Engineer: The target is a nitroreductase family deazaflavin-dependent oxidoreductase from Mycobacteriaceae.

Target sequence: MSESNTVPPWVNKMVRGVLRSPLHPVLSSNIALFTFTGRKSGKEYNVAATYVRDGDVLTVFTDRAWAKNLRDGRAVTALVRGKRLDGTAELTTGPQIAGPLAELLHKVPRDAKYHNVRRNADGSFNQSDIDRAAAGESMVTIRLS

Starting binder: MSEYEEMMRRSVQDPEFRRALQALVDLINEVAAEKGKPPLPKGFDAEKTPVDEAVEVLDQAIGAMIELITDAADAD

The predicted pose of the binder on its target:
């Protein structure tokens, strides 16, 4: 049964192509597809985002407006490493998300550029840049069922 | 360098991975053109592109894929 009628055919082709190819281990370990209902339209939407997983919790950071749909325990489905998982979303903003953001960057360093986080001379991520990024972003926490 | 970064660098040396990356890049550029958007900044040739540049292309392809998939959701 198809869960999304708003998904363009090329999205399905791309996802299927990745999952069936050597790209899968590289892309699927840190990128998931999230499906949720839009708060204004009631329509189903898909987003792709970098995630980190700790047990039953997925964490995503973004400055994008779609995050406003992923709060207050709202339902979300995630395609994680080829498996569909259901969960509920909470949205957190404020300086306290800087620590978790730094943890994500340690695990997925290529994302530093999306957050405009530079490296220091010793190779560590610049803390001032992390704090600035955190101030402008939302942390979406998805607790899996 | 993280295990993930090492995996990316090792992966782009594999010919089968490079062919899959080529297919992804081609699809991204095709979709971008259909939407009136520019192609990826760097071209990719599975047979010729040096390893360092291929890692950069992979990273750019990931970002472009995320952007193309996600664009509709921001309006809501």
């Amino acid at each position: 049964m198809s869960e999304s009628n708003t998904v363009p055919p090329w999205v399905n082709k791309m996802v299927r192509g990745v999952l069936r190819s050597p790209l899968h281990p590289v892309l699927s370990s840190n990128i998931a597809l999230f499906t949720f209902t839009g708060r204004k339209s009631g329509k189903e939407y898909n987003v792709a985002a970098t995630y980190v997983r700790d047990g039953d919790v997925l964490t995503v950071f973004t400055d994008r407006a779609w995050a406003k749909n992923l709060r207050d325990g709202r339902a979300v489905t995630a395609l994680v490493r080829g498996k569909r998982l259901d969960g509920t979303a909470e949205l957190t903003t404020g300086p306290q998300i800087a620590g978790p953001l730094a943890e994500l960057l340690h695990k997925v360093p290529r994302d530093a550029k999306y957050h405009n986080v530079r490296r220091n001379a010793d190779g560590s991520f610049n803390q001032s840049d992390i704090d600035r990024a955190a101030a402008g972003e939302s942390m979406v926490t998805i607790r899996l069922s | 360098m993280s295990e993930y970064e090492e995996m990316m660098r090792r992966s782009v040396q594999d010919p089968e991975f490079r062919r899959a990356l080529q297919a992804l890049v081609d699809l991204i550029n095709e979709v971008a053109a259909e939407k009136g958007k520019p192609p990826l900044p760097k071209g990719f040739d599975a047979e010729k592109t040096p390893v360092d540049e291929a890692v950069e292309v992979l990273d750019q392809a990931i970002g472009a894929m995320i952007e193309l998939i996600t664009d509709a959701a921001d309006a809501d």

Analyst: All structures and binding outcomes here are computed predictions, not measurements.

Engineer: Rate the binder changes glutamate 16 to alanine and valine 31 to isoleucine as positive, negative or null for affinity.

Analyst: Null, by prediction. Both sit in helix 2. Ala16 only grazes the target's Pro22, where glutamate rests against it, and Ile31 meets the target's Trp10 as valine does. The starting design remains the incumbent, our best so far.

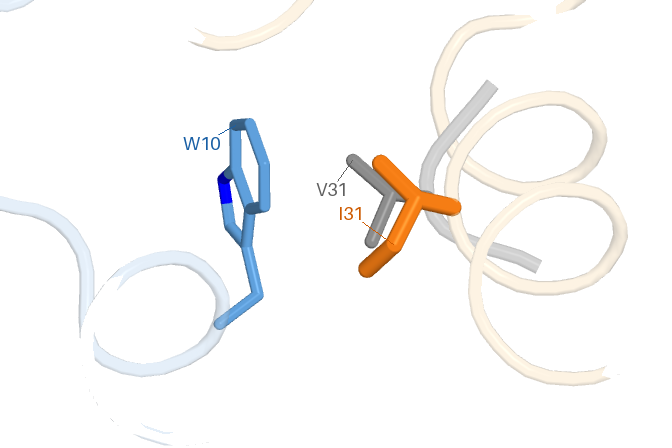
Valine 31 to isoleucine beside target Trp10, with the old side chain gray, the new one orange and target residues blue. The close-ups each come from a single predicted structure, whose polar contacts are dashed; the text goes by what most predictions agree on, which may be fewer bonds.

Engineer: True or false: valine 31 to isoleucine with threonine 70 to serine would boost affinity.

Analyst: False; predicted affinity stays about level, so neither is kept. Ile31 again meets the target's Trp10. In helix 3, Thr70 touches target Val47 and Trp66 and hydrogen-bonds to the Ala48 backbone. Serine trades these for target Arg64, suggesting that bond is dispensable.

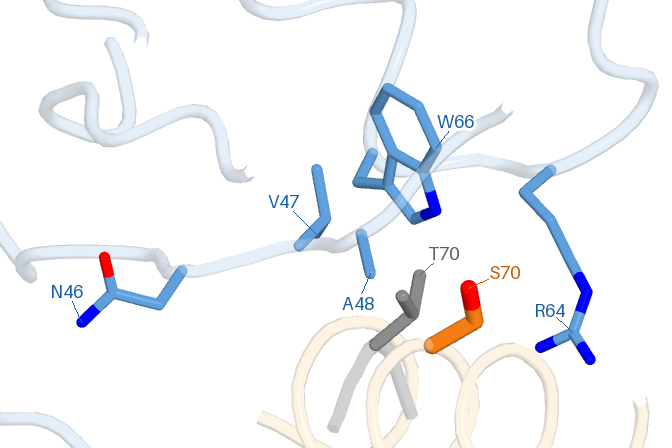
Threonine 70 to serine, with target Val47, Ala48, Arg64 and Trp66.

Engineer: Would you expect methionine 7 to glutamine with phenylalanine 17 to leucine to help engage the target?

Analyst: No, the pair is predicted to hinder engagement. Gln7, in helix 1, keeps methionine's contact with target Val26. Phe17, in helix 2, spans the target's Pro22, Leu23 and Val26, but leucine misses Val26. Poorer coverage of this nonpolar patch may be the cost.

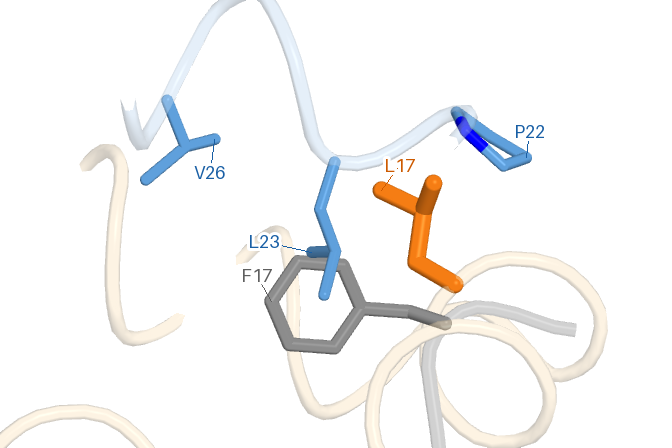
Phenylalanine 17 to leucine, with target Pro22, Leu23 and Val26.

Engineer: Would alanine 20 to histidine with threonine 70 to isoleucine hurt the binder's grip?

Analyst: Yes, modelled binding weakens. In helix 2, His20 extends alanine's contact with target Leu23 to Ser21 and Pro22. Ile70 shifts to target Arg64, as the tolerated serine does, so that shift alone explains little. Extra bulk at either position could be responsible.

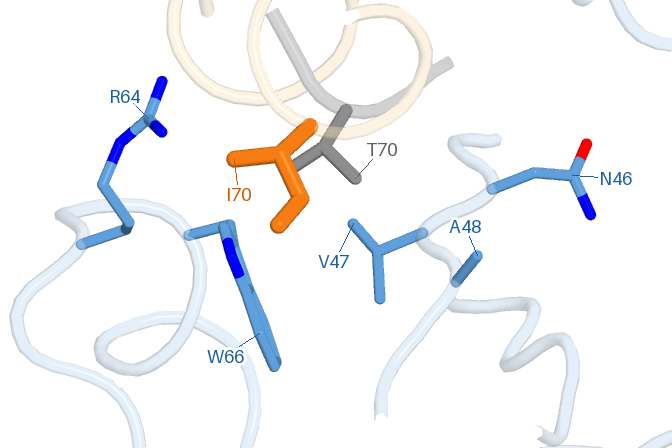
Threonine 70 to isoleucine, with target Val47, Ala48, Arg64 and Trp66.

Engineer: Judge phenylalanine 17 to methionine with aspartate 74 to leucine: does binding drop?

Analyst: Yes, predicted binding drops steeply. Met17 also misses target Val26. In the binder's tail, Asp74 forms a salt bridge with target Arg64 and a hydrogen bond to the Trp66 backbone. Uncharged leucine loses both, making a backbone hydrogen bond to target Asn69 instead. Either change could contribute.

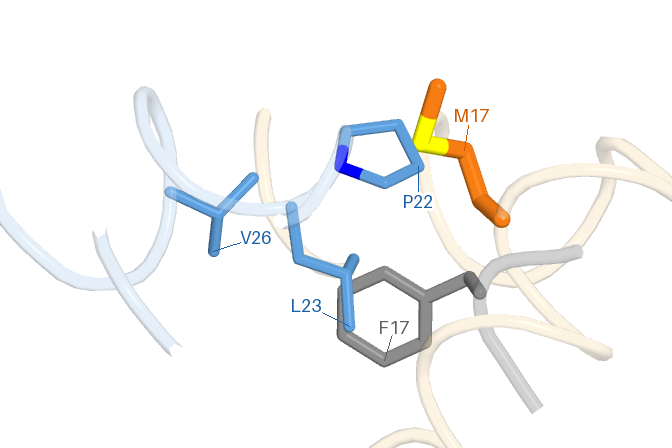
Phenylalanine 17 to methionine, with target Pro22, Leu23 and Val26.

Engineer: Do leucine 24 to arginine and leucine 68 to tryptophan tighten or loosen the complex?

Analyst: They loosen the modelled complex greatly, leaving no reliable placement for the binder. In the incumbent, Leu24 in helix 2 lies against target Met14 and Leu23, and Leu68 in helix 3 against Trp10. A charge in that greasy patch, or an oversized ring, plausibly disrupts the fit.

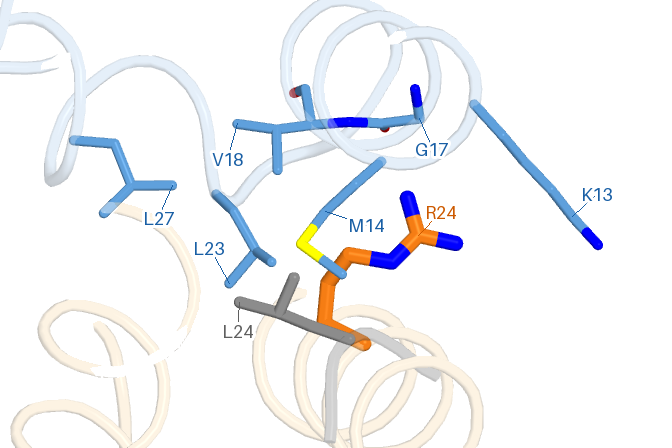
Leucine 24 to arginine, with target Met14, Val18 and Leu23.

Engineer: How would you rate glutamate 5 to aspartate with valine 31 to serine?

Analyst: Negative for predicted affinity. Glu5, in helix 1, touches target Pro109 and forms a salt bridge with Arg119. Aspartate keeps the charge but holds no stable contact, perhaps being too short. Ser31 still meets target Trp10, though it offers the ring less nonpolar surface.

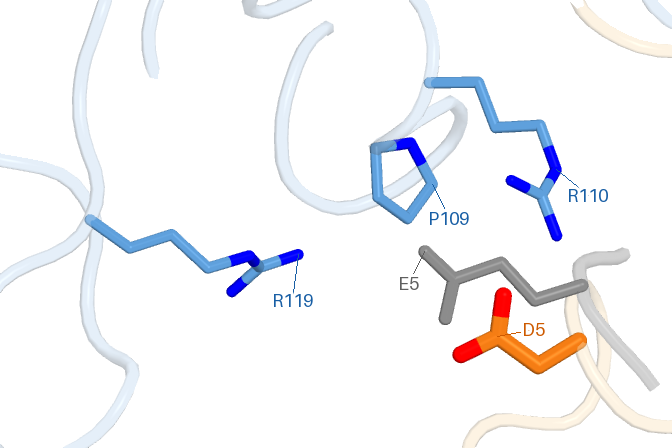
Glutamate 5 to aspartate, with target Pro109, Arg110 and Arg119.

Engineer: True or false: leucine 24 to alanine with aspartate 74 to tryptophan would raise affinity.

Analyst: False; computed affinity goes down. Ala24 loses target Met14 and scarcely reaches Leu23. Trp74 leans on target Tyr45 but gives up the Arg64 salt bridge and the Trp66 hydrogen bond. The new ring contact apparently cannot repay these losses.

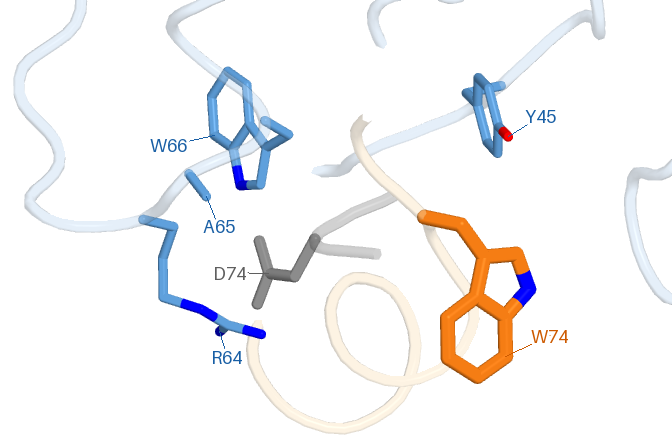
Aspartate 74 to tryptophan, with target Tyr45, Arg64 and Trp66.

Engineer: Should leucine 27 to glutamine with alanine 73 to glutamine help engagement?

Analyst: Yes, they are predicted to help, and this mutant becomes the incumbent. In helix 2, Gln27 keeps target Met14 but drops Lys13. In the tail, Ala73 touches target Tyr45 and Trp66, whereas glutamine lies along Asn46 and Val47 and hydrogen-bonds to the Asn46 backbone. An amide suits a strand's exposed backbone, though neither change is isolated. The gain comes despite lost salt bridges to target Lys113 and Arg64.

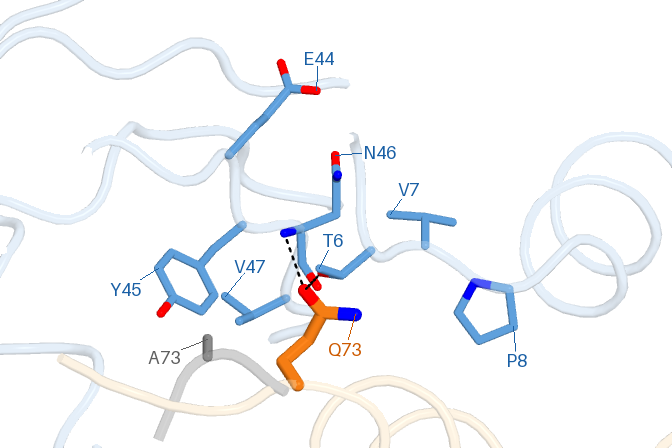
Alanine 73 to glutamine, with target Tyr45, Asn46 and Val47.

Engineer: Would phenylalanine 17 to serine with alanine 72 to proline hurt the grip?

Analyst: Yes, it is expected to weaken. Ser17 loses target Val26 and only brushes Pro22 and Leu23. Ala72, ending helix 3, now rests on target Pro8, a contact proline fails to hold. Proline may also distort the helix end.

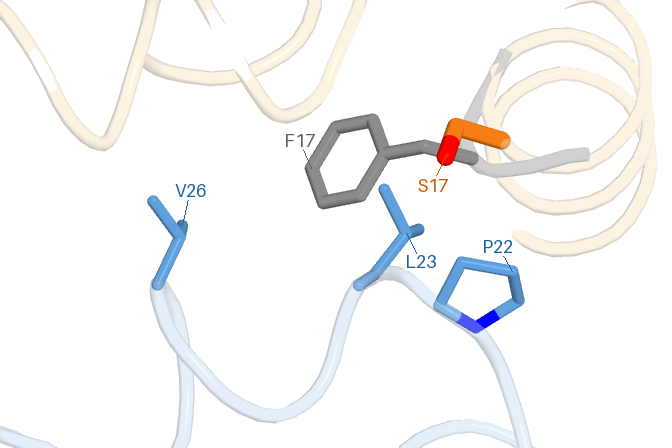
Phenylalanine 17 to serine, with target Pro22, Leu23 and Val26.

Engineer: Does binding drop with phenylalanine 17 to leucine and leucine 68 to lysine?

Analyst: Yes, the predicted drop is large, and the binder finds no convincing position. The earlier Leu17 mutant suffers less, which casts suspicion on putting charged lysine where Leu68 meets target Trp10. The other changes differ, however, so that is an inference.

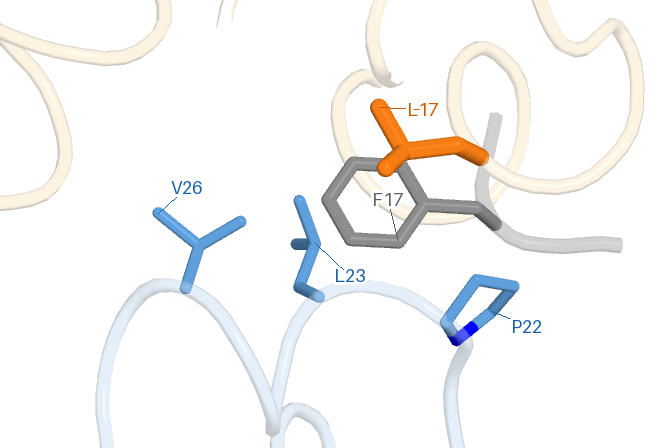
Phenylalanine 17 to leucine, with target Pro22, Leu23 and Val26.

Engineer: Do methionine 7 to arginine and glycine 63 to leucine tighten or loosen the complex?

Analyst: They tighten it in the model, and both carry into the new incumbent. Arg7 exchanges contact with target Val26 for a hydrogen bond to Ser29, while the binder's Met8 takes over Val26. In helix 3, Gly63 has no lasting contact, but leucine lies against target Arg110. Leucine also favors helices more than glycine does. Either change may supply the gain.

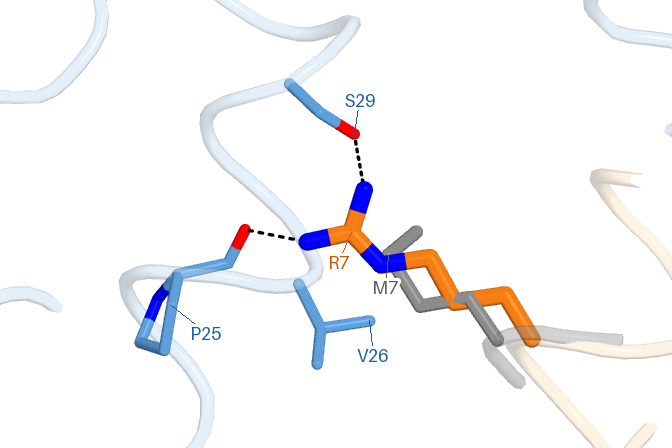
Methionine 7 to arginine, with target Pro25, Val26 and Ser29.

Engineer: Positive, negative or null: glutamine 27 to asparagine with glutamine 73 to leucine?

Analyst: Negative, the prediction says. Asn27 retains target Met14. Leu73 touches target Val7 and Asn46 but loses Tyr45, Val47 and the backbone hydrogen bond, which its side chain cannot make. The binder's Ile66 and Ile69 also leave target Ala48. That fits a useful role for the Gln73 amide, without proving it.

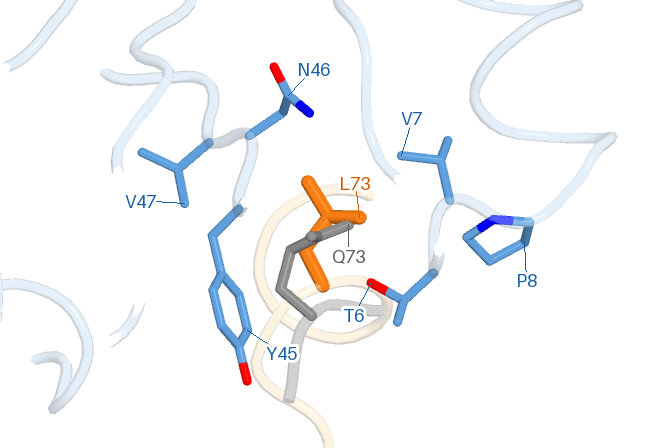
Glutamine 73 to leucine, with target Val7, Tyr45, Asn46 and Val47.

Engineer: True or false: arginine 7 to glutamine with alanine 20 to valine would boost affinity.

Analyst: False; predicted affinity falls. The shorter Gln7 loses the hydrogen bond to target Ser29 and only skims that area. Val20, like histidine earlier, adds target Ser21 and Pro22 to Leu23, so more contact need not mean a better fit.

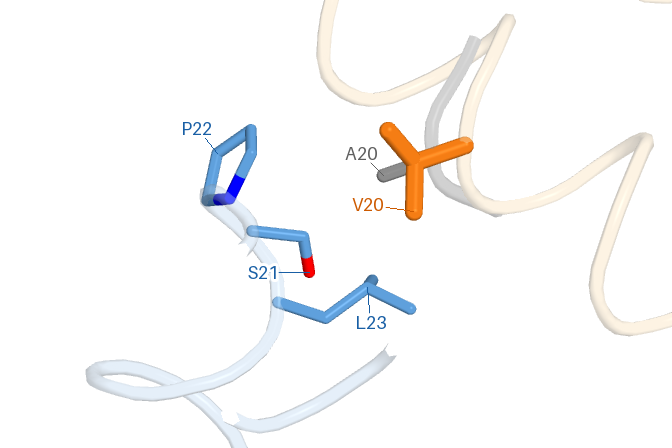
Alanine 20 to valine, with target Ser21, Pro22 and Leu23.

Engineer: Would you expect valine 31 to isoleucine with isoleucine 66 to lysine to help?

Analyst: No, they should hinder engagement, by prediction. The binder's Ile31 still meets target Trp10 and appears harmless in earlier mutants, so lysine is the likelier cause. In helix 3, Lys66 keeps isoleucine's contacts with target Ile31 and Ala48 and adds a hydrogen bond to Thr50. Placing a charge among nonpolar residues may cost more than that bond returns, and the binder's Leu63 loses target Arg110.

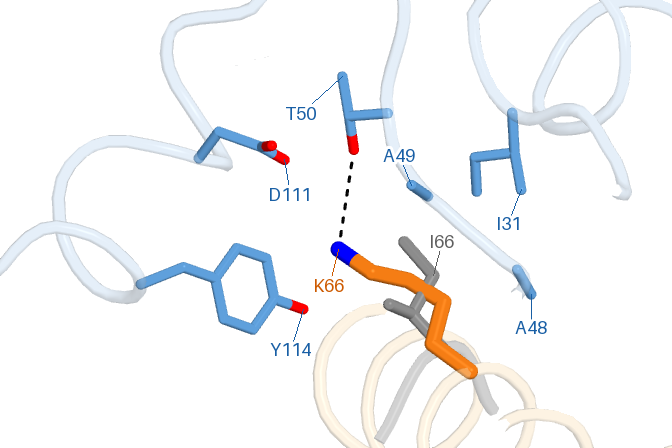
Isoleucine 66 to lysine, with target Ile31, Ala48 and Thr50.

Engineer: Would glutamate 16 to tryptophan with phenylalanine 17 to aspartate hurt the grip?

Analyst: Yes, modelled binding weakens sharply. Trp16 settles on target Pro22, which glutamate now only grazes, but Asp17 keeps Pro22 alone and abandons Leu23 and Val26. A short, charged side chain is probably a poor match for that patch.

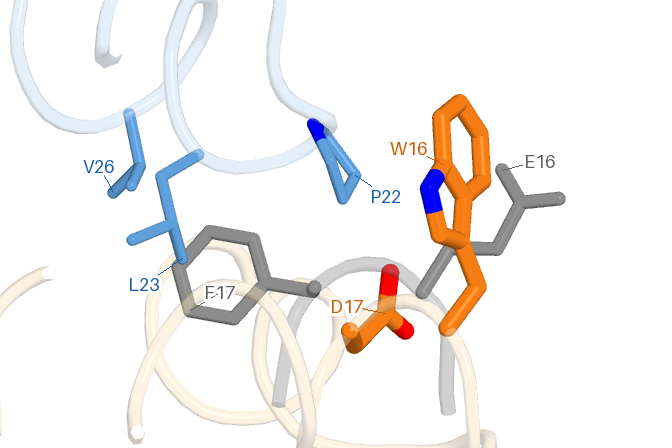
Glutamate 16 to tryptophan and phenylalanine 17 to aspartate, with target Pro22, Leu23 and Val26.

Engineer: Which design is best overall?

Analyst: The incumbent, carrying Arg7, Gln27, Leu63 and Gln73. It is predicted to bind far better than the start, with a confidently modelled interface.

Final binder: MSEYEERMRRSVQDPEFRRALQALVDQINEVAAEKGKPPLPKGFDAEKTPVDEAVEVLDQAILAMIELITDAQDAD

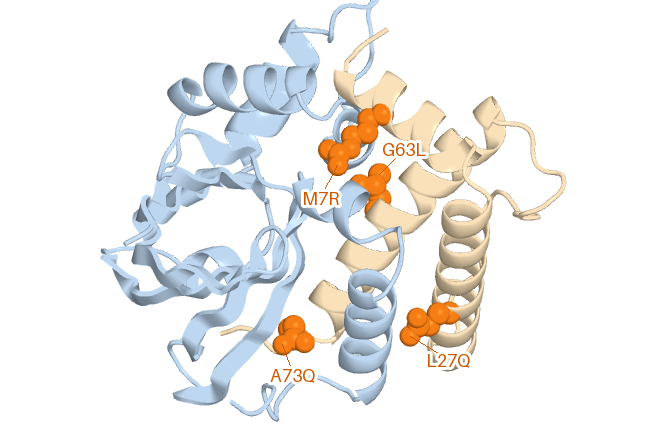
The whole final complex, with the target pale blue, the binder pale orange and side chains that differ from the start as orange spheres.

Engineer: What does this target want from a binder?

Analyst: The predictions favor a nonpolar core: binder Phe17 across target Pro22, Leu23 and Val26, Leu24 on Met14 and Leu23, Leu68 and Val31 (or isoleucine) on Trp10, and Ile66 on Ile31 and Ala48. Around it they favor long polar side chains, with binder Arg7 reaching target Ser29, Gln73 reaching the Asn46 backbone and Gln27 beside Met14. Binder Leu63 covers target Arg110, and the acidic Glu67 and Asp71 pair with Arg64.

They disfavor charges at binder positions 17, 24, 66 and 68, smaller side chains at 17 and 24, bulk at 20, proline at 72 and large nonpolar replacements for Asp74. Because the changes come in pairs, each single-position preference remains an inference.